Designing an antibody against CriR

The target is the transcriptional regulator CriR from Enterobacterales, possibly a single domain of it: MTEPLTLLIVEDETLLAEMHAEYIRHIPGFKQIWLAGNLAQARMMIDRFKPGLILLDNYLPDGKGITLLHELMQSRYPGGVVFTTAASDMETVAEAVT

The first working design is this antibody Fv, numbered sequentially along each chain: VH: QVQLQESGPGLVKPSETLSLTCTVSGGSISRRLISWGWIRQPPGKGLEWIGSIFSSGLASYNPSLKSRVTISVDTSKNQFSLKMNSMTAADTAVYYCARLRPLRLEPGEINWGDYFDYWGQGTLVTVSS VL: QSALTQPPSVSGAPGQRVAISCTGSSANIEDVDSIHWYQQLPRTAPKLLIYGEDKRASGVPDRFSGSQSGTSASLVITGLQPEDEADYFCQSLVDSINATVFGTGTKVTVL

The predicted pose of the binder on its target:
Amino acid sequence: MTEPLTLLIVEDETLLAEMHAEYIRHIPGFKQIWLAGNLAQARMMIDRFKPGLILLDNYLPDGKGITLLHELMQSRYPGGVVFTTAASDMETVAEAVT
Amino acid sequence: QVQLQESGPGLVKPSETLSLTCTVSGGSISRRLISWGWIRQPPGKGLEWIGSIFSSGLASYNPSLKSRVTISVDTSKNQFSLKMNSMTAADTAVYYCARLRPLRLEPGEINWGDYFDYWGQGTLVTVSS
Amino acid sequence: QSALTQPPSVSGAPGQRVAISCTGSSANIEDVDSIHWYQQLPRTAPKLLIYGEDKRASGVPDRFSGSQSGTSASLVITGLQPEDEADYFCQSLVDSINATVFGTGTKVTVL
Repeated sequence: MTEPLTLLIVEDETLLAEMHAEYIRHIPGFKQIWLAGNLAQARMMIDRFKPGLILLDNYLPDGKGITLLHELMQSRYPGGVVFTTAASDMETVAEAVT
Repeated sequence: QVQLQESGPGLVKPSETLSLTCTVSGGSISRRLISWGWIRQPPGKGLEWIGSIFSSGLASYNPSLKSRVTISVDTSKNQFSLKMNSMTAADTAVYYCARLRPLRLEPGEINWGDYFDYWGQGTLVTVSS
Repeated sequence: QSALTQPPSVSGAPGQRVAISCTGSSANIEDVDSIHWYQQLPRTAPKLLIYGEDKRASGVPDRFSGSQSGTSASLVITGLQPEDEADYFCQSLVDSINATVFGTGTKVTVL
């Protein structure tokens, strides 16, 4: 029995972040979701919770998500990262979980 | 304060379709991460979850009932509805609508422990010829 | 049959303590999520009592308490009062069937 996945959604628009969370609740394997509205919060949550999957928007109030992606690649972060631009990207999330 | 009220027929003939509507007042049905559920209780017996729906239209159903149940939402009327096909005497029960909330242990956290915080008064549906 | 089993009834005198168990029937301890509790007074709709294992809903007296260990949970009523005579249901998400399940129900009788 594998441990349930922790998901981090990095998105500054609260309603959009919550729409992503709603969709993910229909995909088995997740038990916990964290929402971060900027890169600073995302970095703290990654360090604290070590999420297995990160949904990352590129355009955030304090910088670009690609910067965080590069940091995670350099540190060989074991979790997955999926860039999101719209709700239609949820098919990509479903594939990543399975 | 959020209030829920069931409406629909109290008597349904065998093999026919039950249609119930729940009207939500004192709050919006369109809130994200809130879902809306139907629960039934046969006279003198326990509670059975039928299904739940988000305002987006994403629904979940009790596997034992899924083949004959449809739940829908009408955000313009602040209502959600239950349709249950092929009614039998075993379906005689009080039907409740209720609001489900996700369990949130810390700010920014969403857990899968949804619970029912507001309930309608219930409506008795009798299946009889 | 329900995946969550409760005793059919418990009873106590006014002022006494009663406890209601809610036990998962699955062999997998991680199959049952946080357990919530509801009170149903005669001829009324259920009302939320305890959520998230141990948190009291608004307006619920502190003589009601909940606890959970794995798939087993307990609702405790201390200082039992006549108005506590009701049916009590636990509820959880059961992961193996991806479904919300109510417990079998417990009638509390105040002697």

All structures and binding effects here are computed, not measured, and may be mistaken.

Is the variant with heavy p.Arg32Leu, p.Glu109Asn and p.Asp114Gln a predicted improvement over the working design? No, it is a large step backward. Heavy Arg32 forms a salt bridge with target Glu22, heavy Asp114 forms one with target Arg25, and heavy Glu109 hydrogen-bonds to target Gln32. The replacements are all neutral, which may matter in combination, but the variant has no reliable placement from which to judge them.

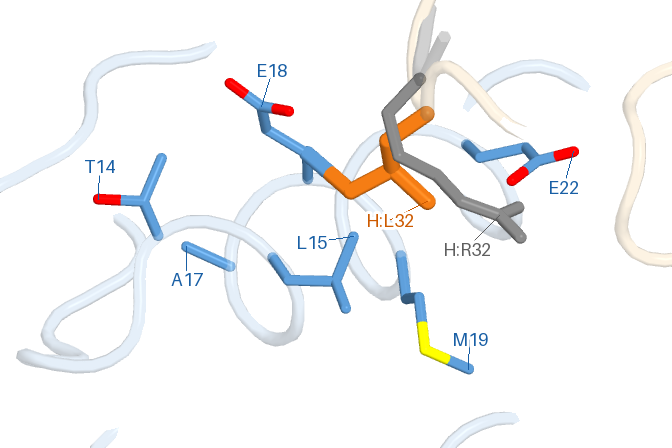
Heavy p.Arg32Leu near target Glu18, Met19 and Glu22, with the old side chain gray, the new one orange and target residues blue. Throughout, dashed lines are the polar contacts of just the one model drawn; some don't hold up in repeat predictions, and the text doesn't count them.

Does the variant with heavy p.Arg31Ser, p.Phe54Ser and p.Asn111Tyr and light p.Asp95Asn retain less predicted affinity? Yes, much less. Heavy Phe54 rests against target Glu22 and His26, a helical surface that serine is probably too small to cover. Light Asp95 pairs with target Lys31, heavy Asn111 hydrogen-bonds to target Arg25 through backbone, and heavy Arg31 only grazes the target. The new contacts are uncertain.

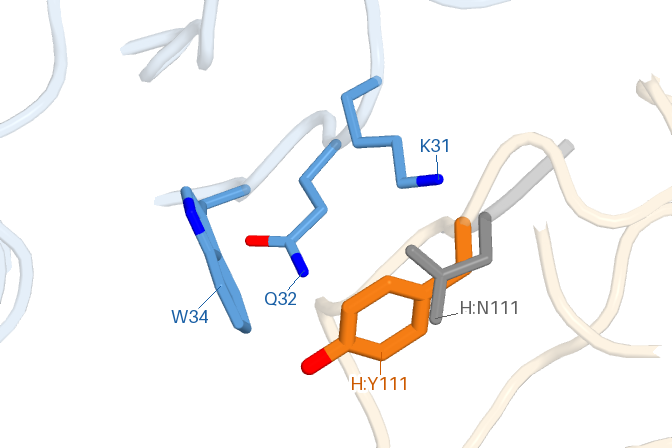
Heavy p.Asn111Tyr near target Lys31, Gln32 and Trp34.

Is predicted binding up, down or flat after heavy p.Asn111Ile and p.Asp114Tyr with light p.Asn28Ile and p.Glu30Leu? Sharply down. The light positions merely brush target Met1, whereas both heavy positions, in CDR-H3, engage target Arg25. Tyrosine cannot balance that arginine's charge as aspartate does, a plausible cost, though no dependable complex emerges to confirm it.

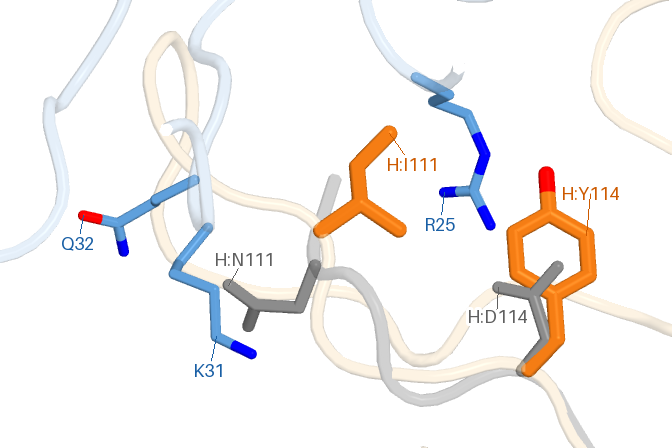
Heavy p.Asn111Ile and p.Asp114Tyr laid onto the earlier pose, near target Arg25, Lys31 and Gln32.

What is the expected net effect of heavy p.Arg32Leu, p.Leu33Met and p.Pro102Tyr with light p.Asp95Ser? A large loss in binding. Heavy Leu33, in CDR-H1, lies against target Glu18, Ala21 and Glu22, while heavy Pro102 is at the fringe of target Arg25. The salt bridges to target Glu22 and Lys31 cannot form from the new side chains, and replacing proline may loosen CDR-H3. The variant's position is unresolved, so these remain guesses.

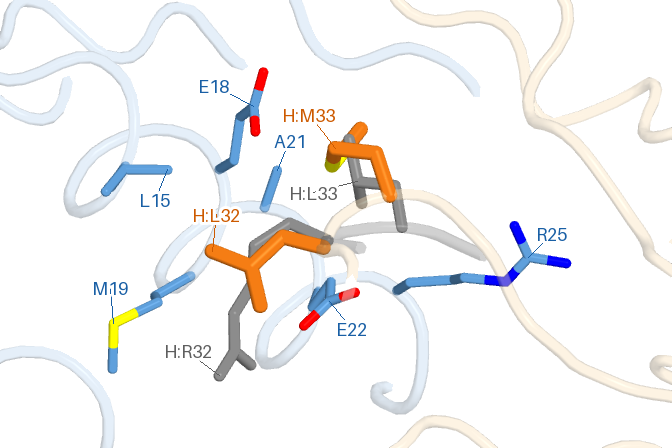
Heavy p.Arg32Leu and p.Leu33Met near target Glu18, Met19, Ala21 and Glu22.

Do heavy p.Leu33Val, p.Phe54Leu and p.Trp112Tyr improve predicted binding? No, they set it far back. Heavy Trp112 spreads across target Ile24, Arg25, Phe30, Lys31 and Ile33, spanning helix, loop and strand. It shrinks along with heavy Leu33 and Phe54, which both cover the helix. No clear pose results, but the pattern suggests that staying hydrophobic or aromatic is not enough if bulk is lost.

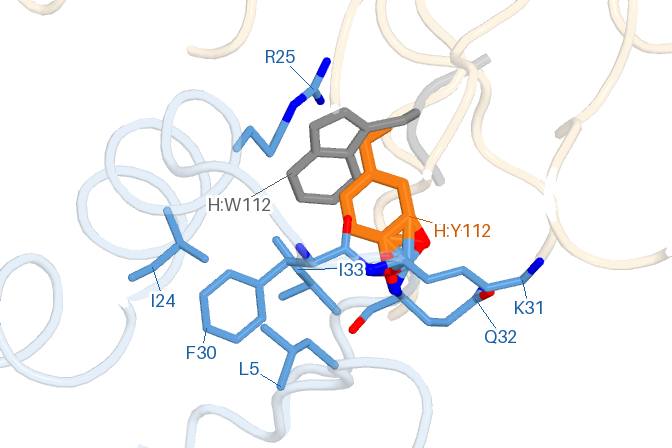
Heavy p.Trp112Tyr near target Ile24, Arg25, Phe30, Lys31 and Ile33.

Is less affinity predicted with heavy p.Glu109Asp and light p.Asp33Glu and p.Asp95Tyr? Yes, far less, and the binder is not placed with any certainty. Both light aspartates pair with target Lys31; one is lengthened and the other loses its charge. Heavy Glu109 reaches target Gln32 and lies along Trp34, which the shorter aspartate may struggle to do.

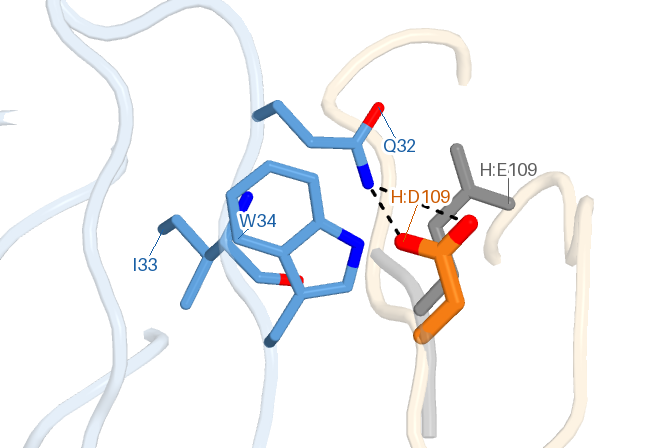
Heavy p.Glu109Asp near target Gln32, Ile33 and Trp34.

Does modelled binding rise, fall or hold after heavy p.Ser56Gly, p.Ala59Val and p.Asn111Asp? It falls steeply. Heavy Ser56 and Ala59, in CDR-H2, only skim target Glu22 and His26 respectively, and the bond from heavy Asn111 to target Arg25 involves backbone. With no trustworthy new pose, these modest contacts do not explain so large a drop.

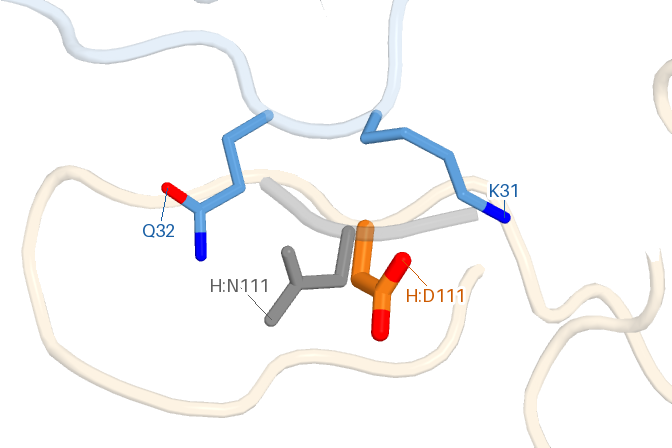
Heavy p.Asn111Asp near target Lys31 and Gln32.

What net effect is predicted for heavy p.Arg32His, p.Phe54Arg, p.Ile110Phe and p.Asn111Phe? A large loss. Heavy Ile110 pairs backbone to backbone with target Ile33 and leans on Leu35, so adjacent phenylalanines might crowd the edge of that strand. Heavy position 54 also trades its ring for a charge, and position 32 gives up its arginine. The resulting geometry is too uncertain to single out a cause.

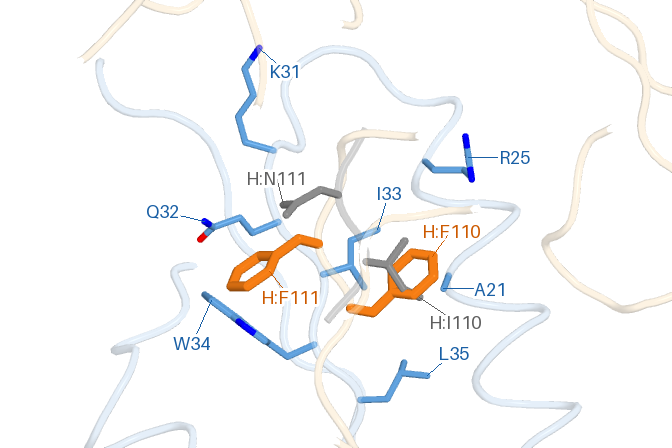
Heavy p.Ile110Phe and p.Asn111Phe near target Lys31, Gln32, Ile33, Trp34 and Leu35.

Is the variant with heavy p.Glu106Gly, p.Glu109Val and p.Asn111Ser expected to be an improvement? No, it is a step backward. Both glutamates lie against target Trp34, with heavy Glu106 also bridging to target Arg48 and heavy Glu109 bonding to target Gln32. Glycine and valine lack their reach and polar tips. This may weaken the hold of CDR-H3, although the new arrangement stays undetermined.

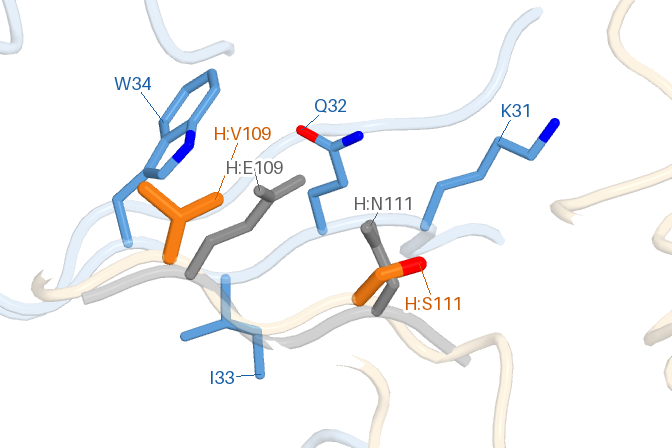
Heavy p.Glu109Val and p.Asn111Ser near target Lys31, Gln32 and Trp34.

Does the variant with heavy p.Arg31Leu, p.Ser56Thr, p.Leu58Ile and p.Ala59Ser keep less computed affinity? Yes, it keeps less. Only heavy Leu58 makes substantial contact, with target Tyr23 and His26; the others sit at the margin. Isoleucine branches closer to the backbone and might fit that patch less well, but no firm pose is available to check.

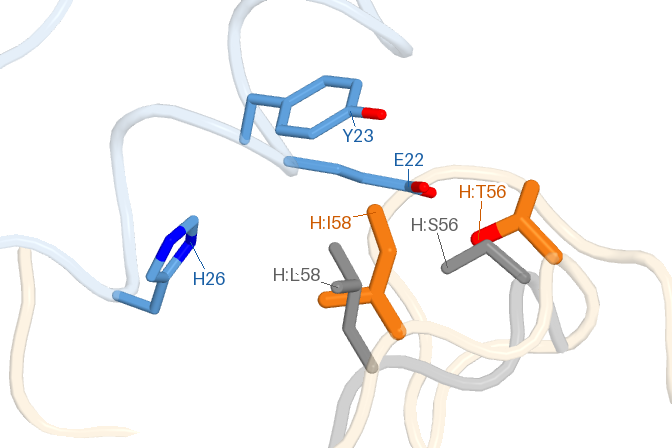
Heavy p.Leu58Ile and p.Ser56Thr near target Glu22, Tyr23 and His26.

Is expected binding up, down or flat after heavy p.Ser56Arg and p.Ile110Phe with light p.Asp33Arg? Far down, with no convincing docked arrangement. Light Asp33 attracts target Lys31, and arginine would be expected to repel it. Phenylalanine again enlarges heavy position 110 beside target Leu35. Any benefit from an arginine near target Glu22, which heavy Ser56 grazes, is not apparent.

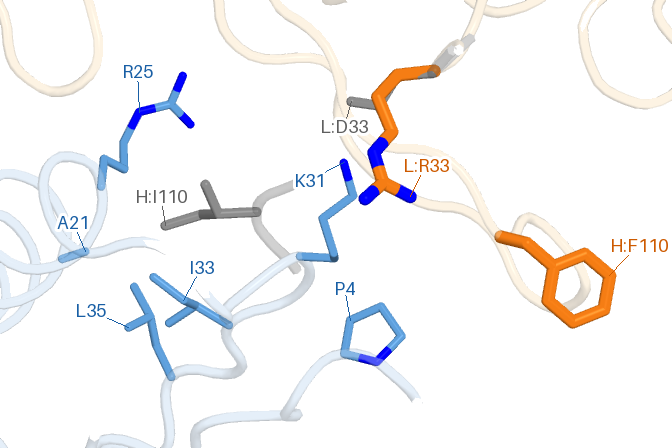
Heavy p.Ile110Phe and light p.Asp33Arg laid onto the earlier pose, near target Lys31, Ile33 and Leu35.

What is the modelled net effect of heavy p.Arg32Ser, p.Leu58Phe, p.Ile110Leu and p.Asp114Asn? A large loss in binding. The charges facing target Glu22 and Arg25 disappear together, while the side chains against target His26 and Leu35 change shape. Asparagine matches aspartate in size but cannot form a salt bridge. The new contacts cannot be read reliably, so the blame cannot be divided.

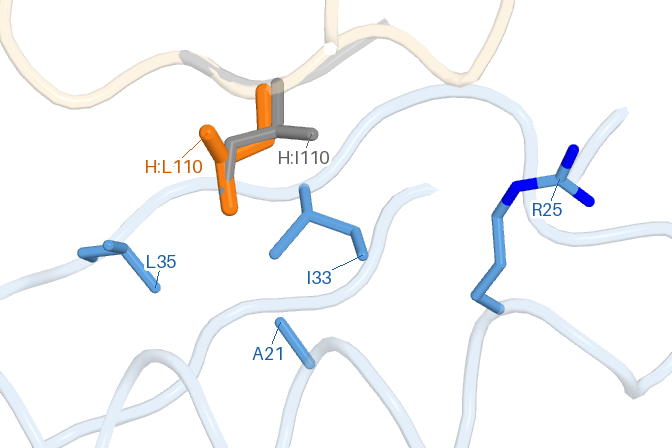
Heavy p.Ile110Leu near target Ala21, Arg25, Ile33 and Leu35.

Are heavy p.Arg32Lys, p.Ser60Val and p.Glu109Asp a predicted improvement? No, they are a large step backward, and the starting sequence remains the working design. Charges are preserved opposite target Glu22 and Gln32, and heavy Ser60 only brushes target His26. The pose is again unsettled. Both variants with heavy Asp109 do badly, hinting that length matters there, though neither isolates it.

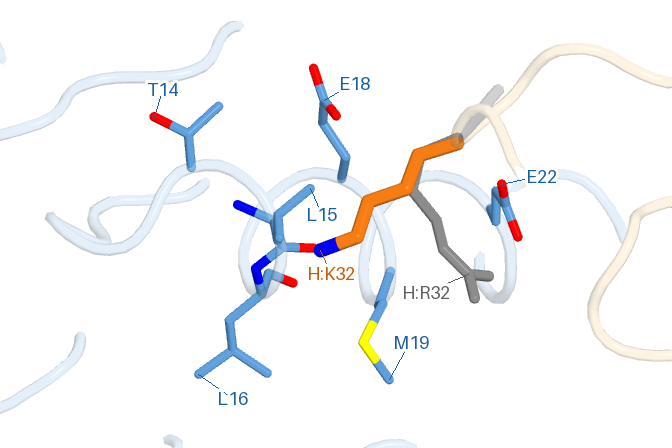
Heavy p.Arg32Lys laid onto the earlier pose, near target Leu15, Glu18, Met19 and Glu22.

Does the variant with heavy p.Ser60Asn and light p.Leu93Thr and p.Asn98Tyr retain less predicted affinity? No, it holds more, and becomes the working design. Light Asn98, in CDR-L3, has no lasting target contact, but tyrosine reaches target Ile27 and Pro28 and hydrogen-bonds to the backbone of Ile27 and Gly29. Heavy position 60 still just grazes target His26, light position 93 stays clear, and heavy Arg32 gains contact with target Leu15. The tyrosine's reach is a plausible contributor, but it is not tested alone.

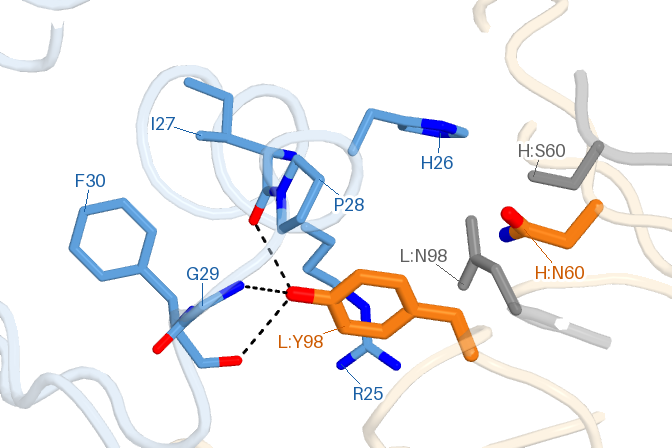
Light p.Asn98Tyr and heavy p.Ser60Asn near target His26, Ile27, Pro28 and Gly29.

Is predicted binding up, down or flat after heavy p.Arg32His with light p.Val32Thr, p.Ser34Pro and p.Ile97Val? Up, and all these changes carry forward. Heavy His32 stays against target Glu18 and Met19 but loses Leu15 and the Glu22 salt bridge. Heavy Trp112 loses contact with target Phe30, Gln32 and Ile33, and none of the changed light positions steadily touches the target. The contacts do not explain the gain; an effect on light-chain loop shape is one possibility.

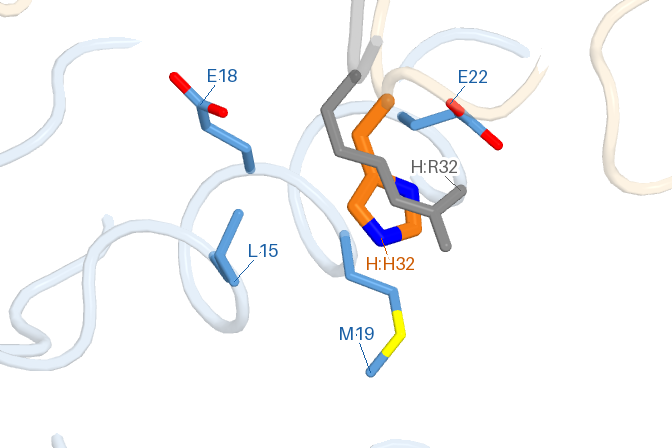
Heavy p.Arg32His near target Leu15, Glu18, Met19 and Glu22.

What net effect is expected from heavy p.His32Arg with light p.Ser96Asp and p.Tyr98Thr? A large gain in binding, and this variant becomes the working design. The restored heavy Arg32 regains target Leu15 and the Glu22 salt bridge, a natural fit for this acidic helix face. Light Asp96 newly grazes target Pro28. Light Tyr98 is by now only brushing target Phe30, so little may be lost with threonine, which brushes target Arg25.

Elsewhere, heavy Phe54 gains contact with target Arg25, heavy Ala59 makes a backbone hydrogen bond with target His26, and heavy Trp112 bonds to the backbone of target Ala21. Heavy Leu33 loses its packing against target Ala21 and Glu22, and heavy Arg104 loses a salt bridge to target Glu18. With so much shifting, no single change can claim the gain.

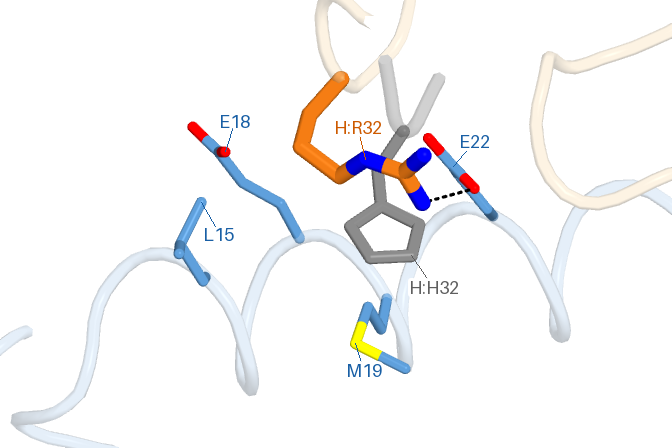
Heavy p.His32Arg near target Leu15, Glu18, Met19 and Glu22.

This last variant is the best overall, predicted to bind far better than the start through a confidently modelled interface. It carries heavy p.Ser60Asn and light p.Val32Thr, p.Ser34Pro, p.Leu93Thr, p.Ser96Asp, p.Ile97Val and p.Asn98Thr.

Its sequence is: VH: QVQLQESGPGLVKPSETLSLTCTVSGGSISRRLISWGWIRQPPGKGLEWIGSIFSSGLANYNPSLKSRVTISVDTSKNQFSLKMNSMTAADTAVYYCARLRPLRLEPGEINWGDYFDYWGQGTLVTVSS VL: QSALTQPPSVSGAPGQRVAISCTGSSANIEDTDPIHWYQQLPRTAPKLLIYGEDKRASGVPDRFSGSQSGTSASLVITGLQPEDEADYFCQSTVDDVTATVFGTGTKVTVL

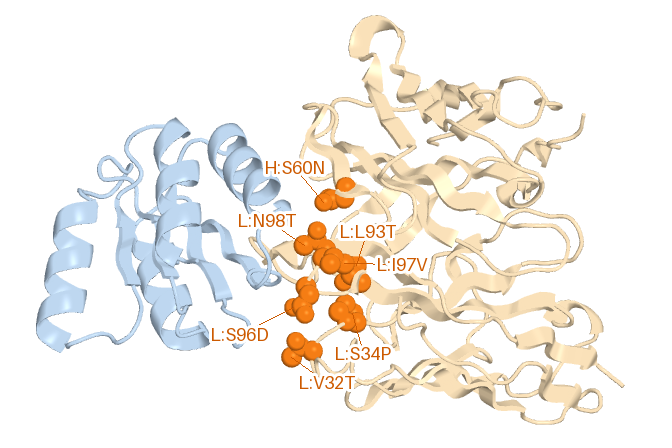
The final complex, with the target pale blue, the binder pale orange and side chains that differ from the start as orange spheres.

Along the target's helix, the predictions favor arginine at heavy 32 facing Glu22, although histidine is tolerated in one setting. They also favor the hydrophobic heavy Leu33, Phe54 and Leu58 covering the stretch from target Glu18 to His26. At the target's strand, they favor keeping CDR-H3 intact: backbone pairing through heavy Gly108 and Ile110, long acidic side chains at 106 and 109 for target Arg48, Trp34 and Gln32, asparagine at 111, and a broad tryptophan at 112. Aspartates at heavy 114 and light 33 complement target Arg25 and Lys31.

The predictions weigh against removing several charge pairs at once, reversing the charge opposite target Lys31, or resizing the central hydrophobic side chains, with the caution that every change is judged in company. They leave the most room at the rim, in CDR-L1, CDR-L3 and heavy position 60, while the CDR-H3 core is left alone.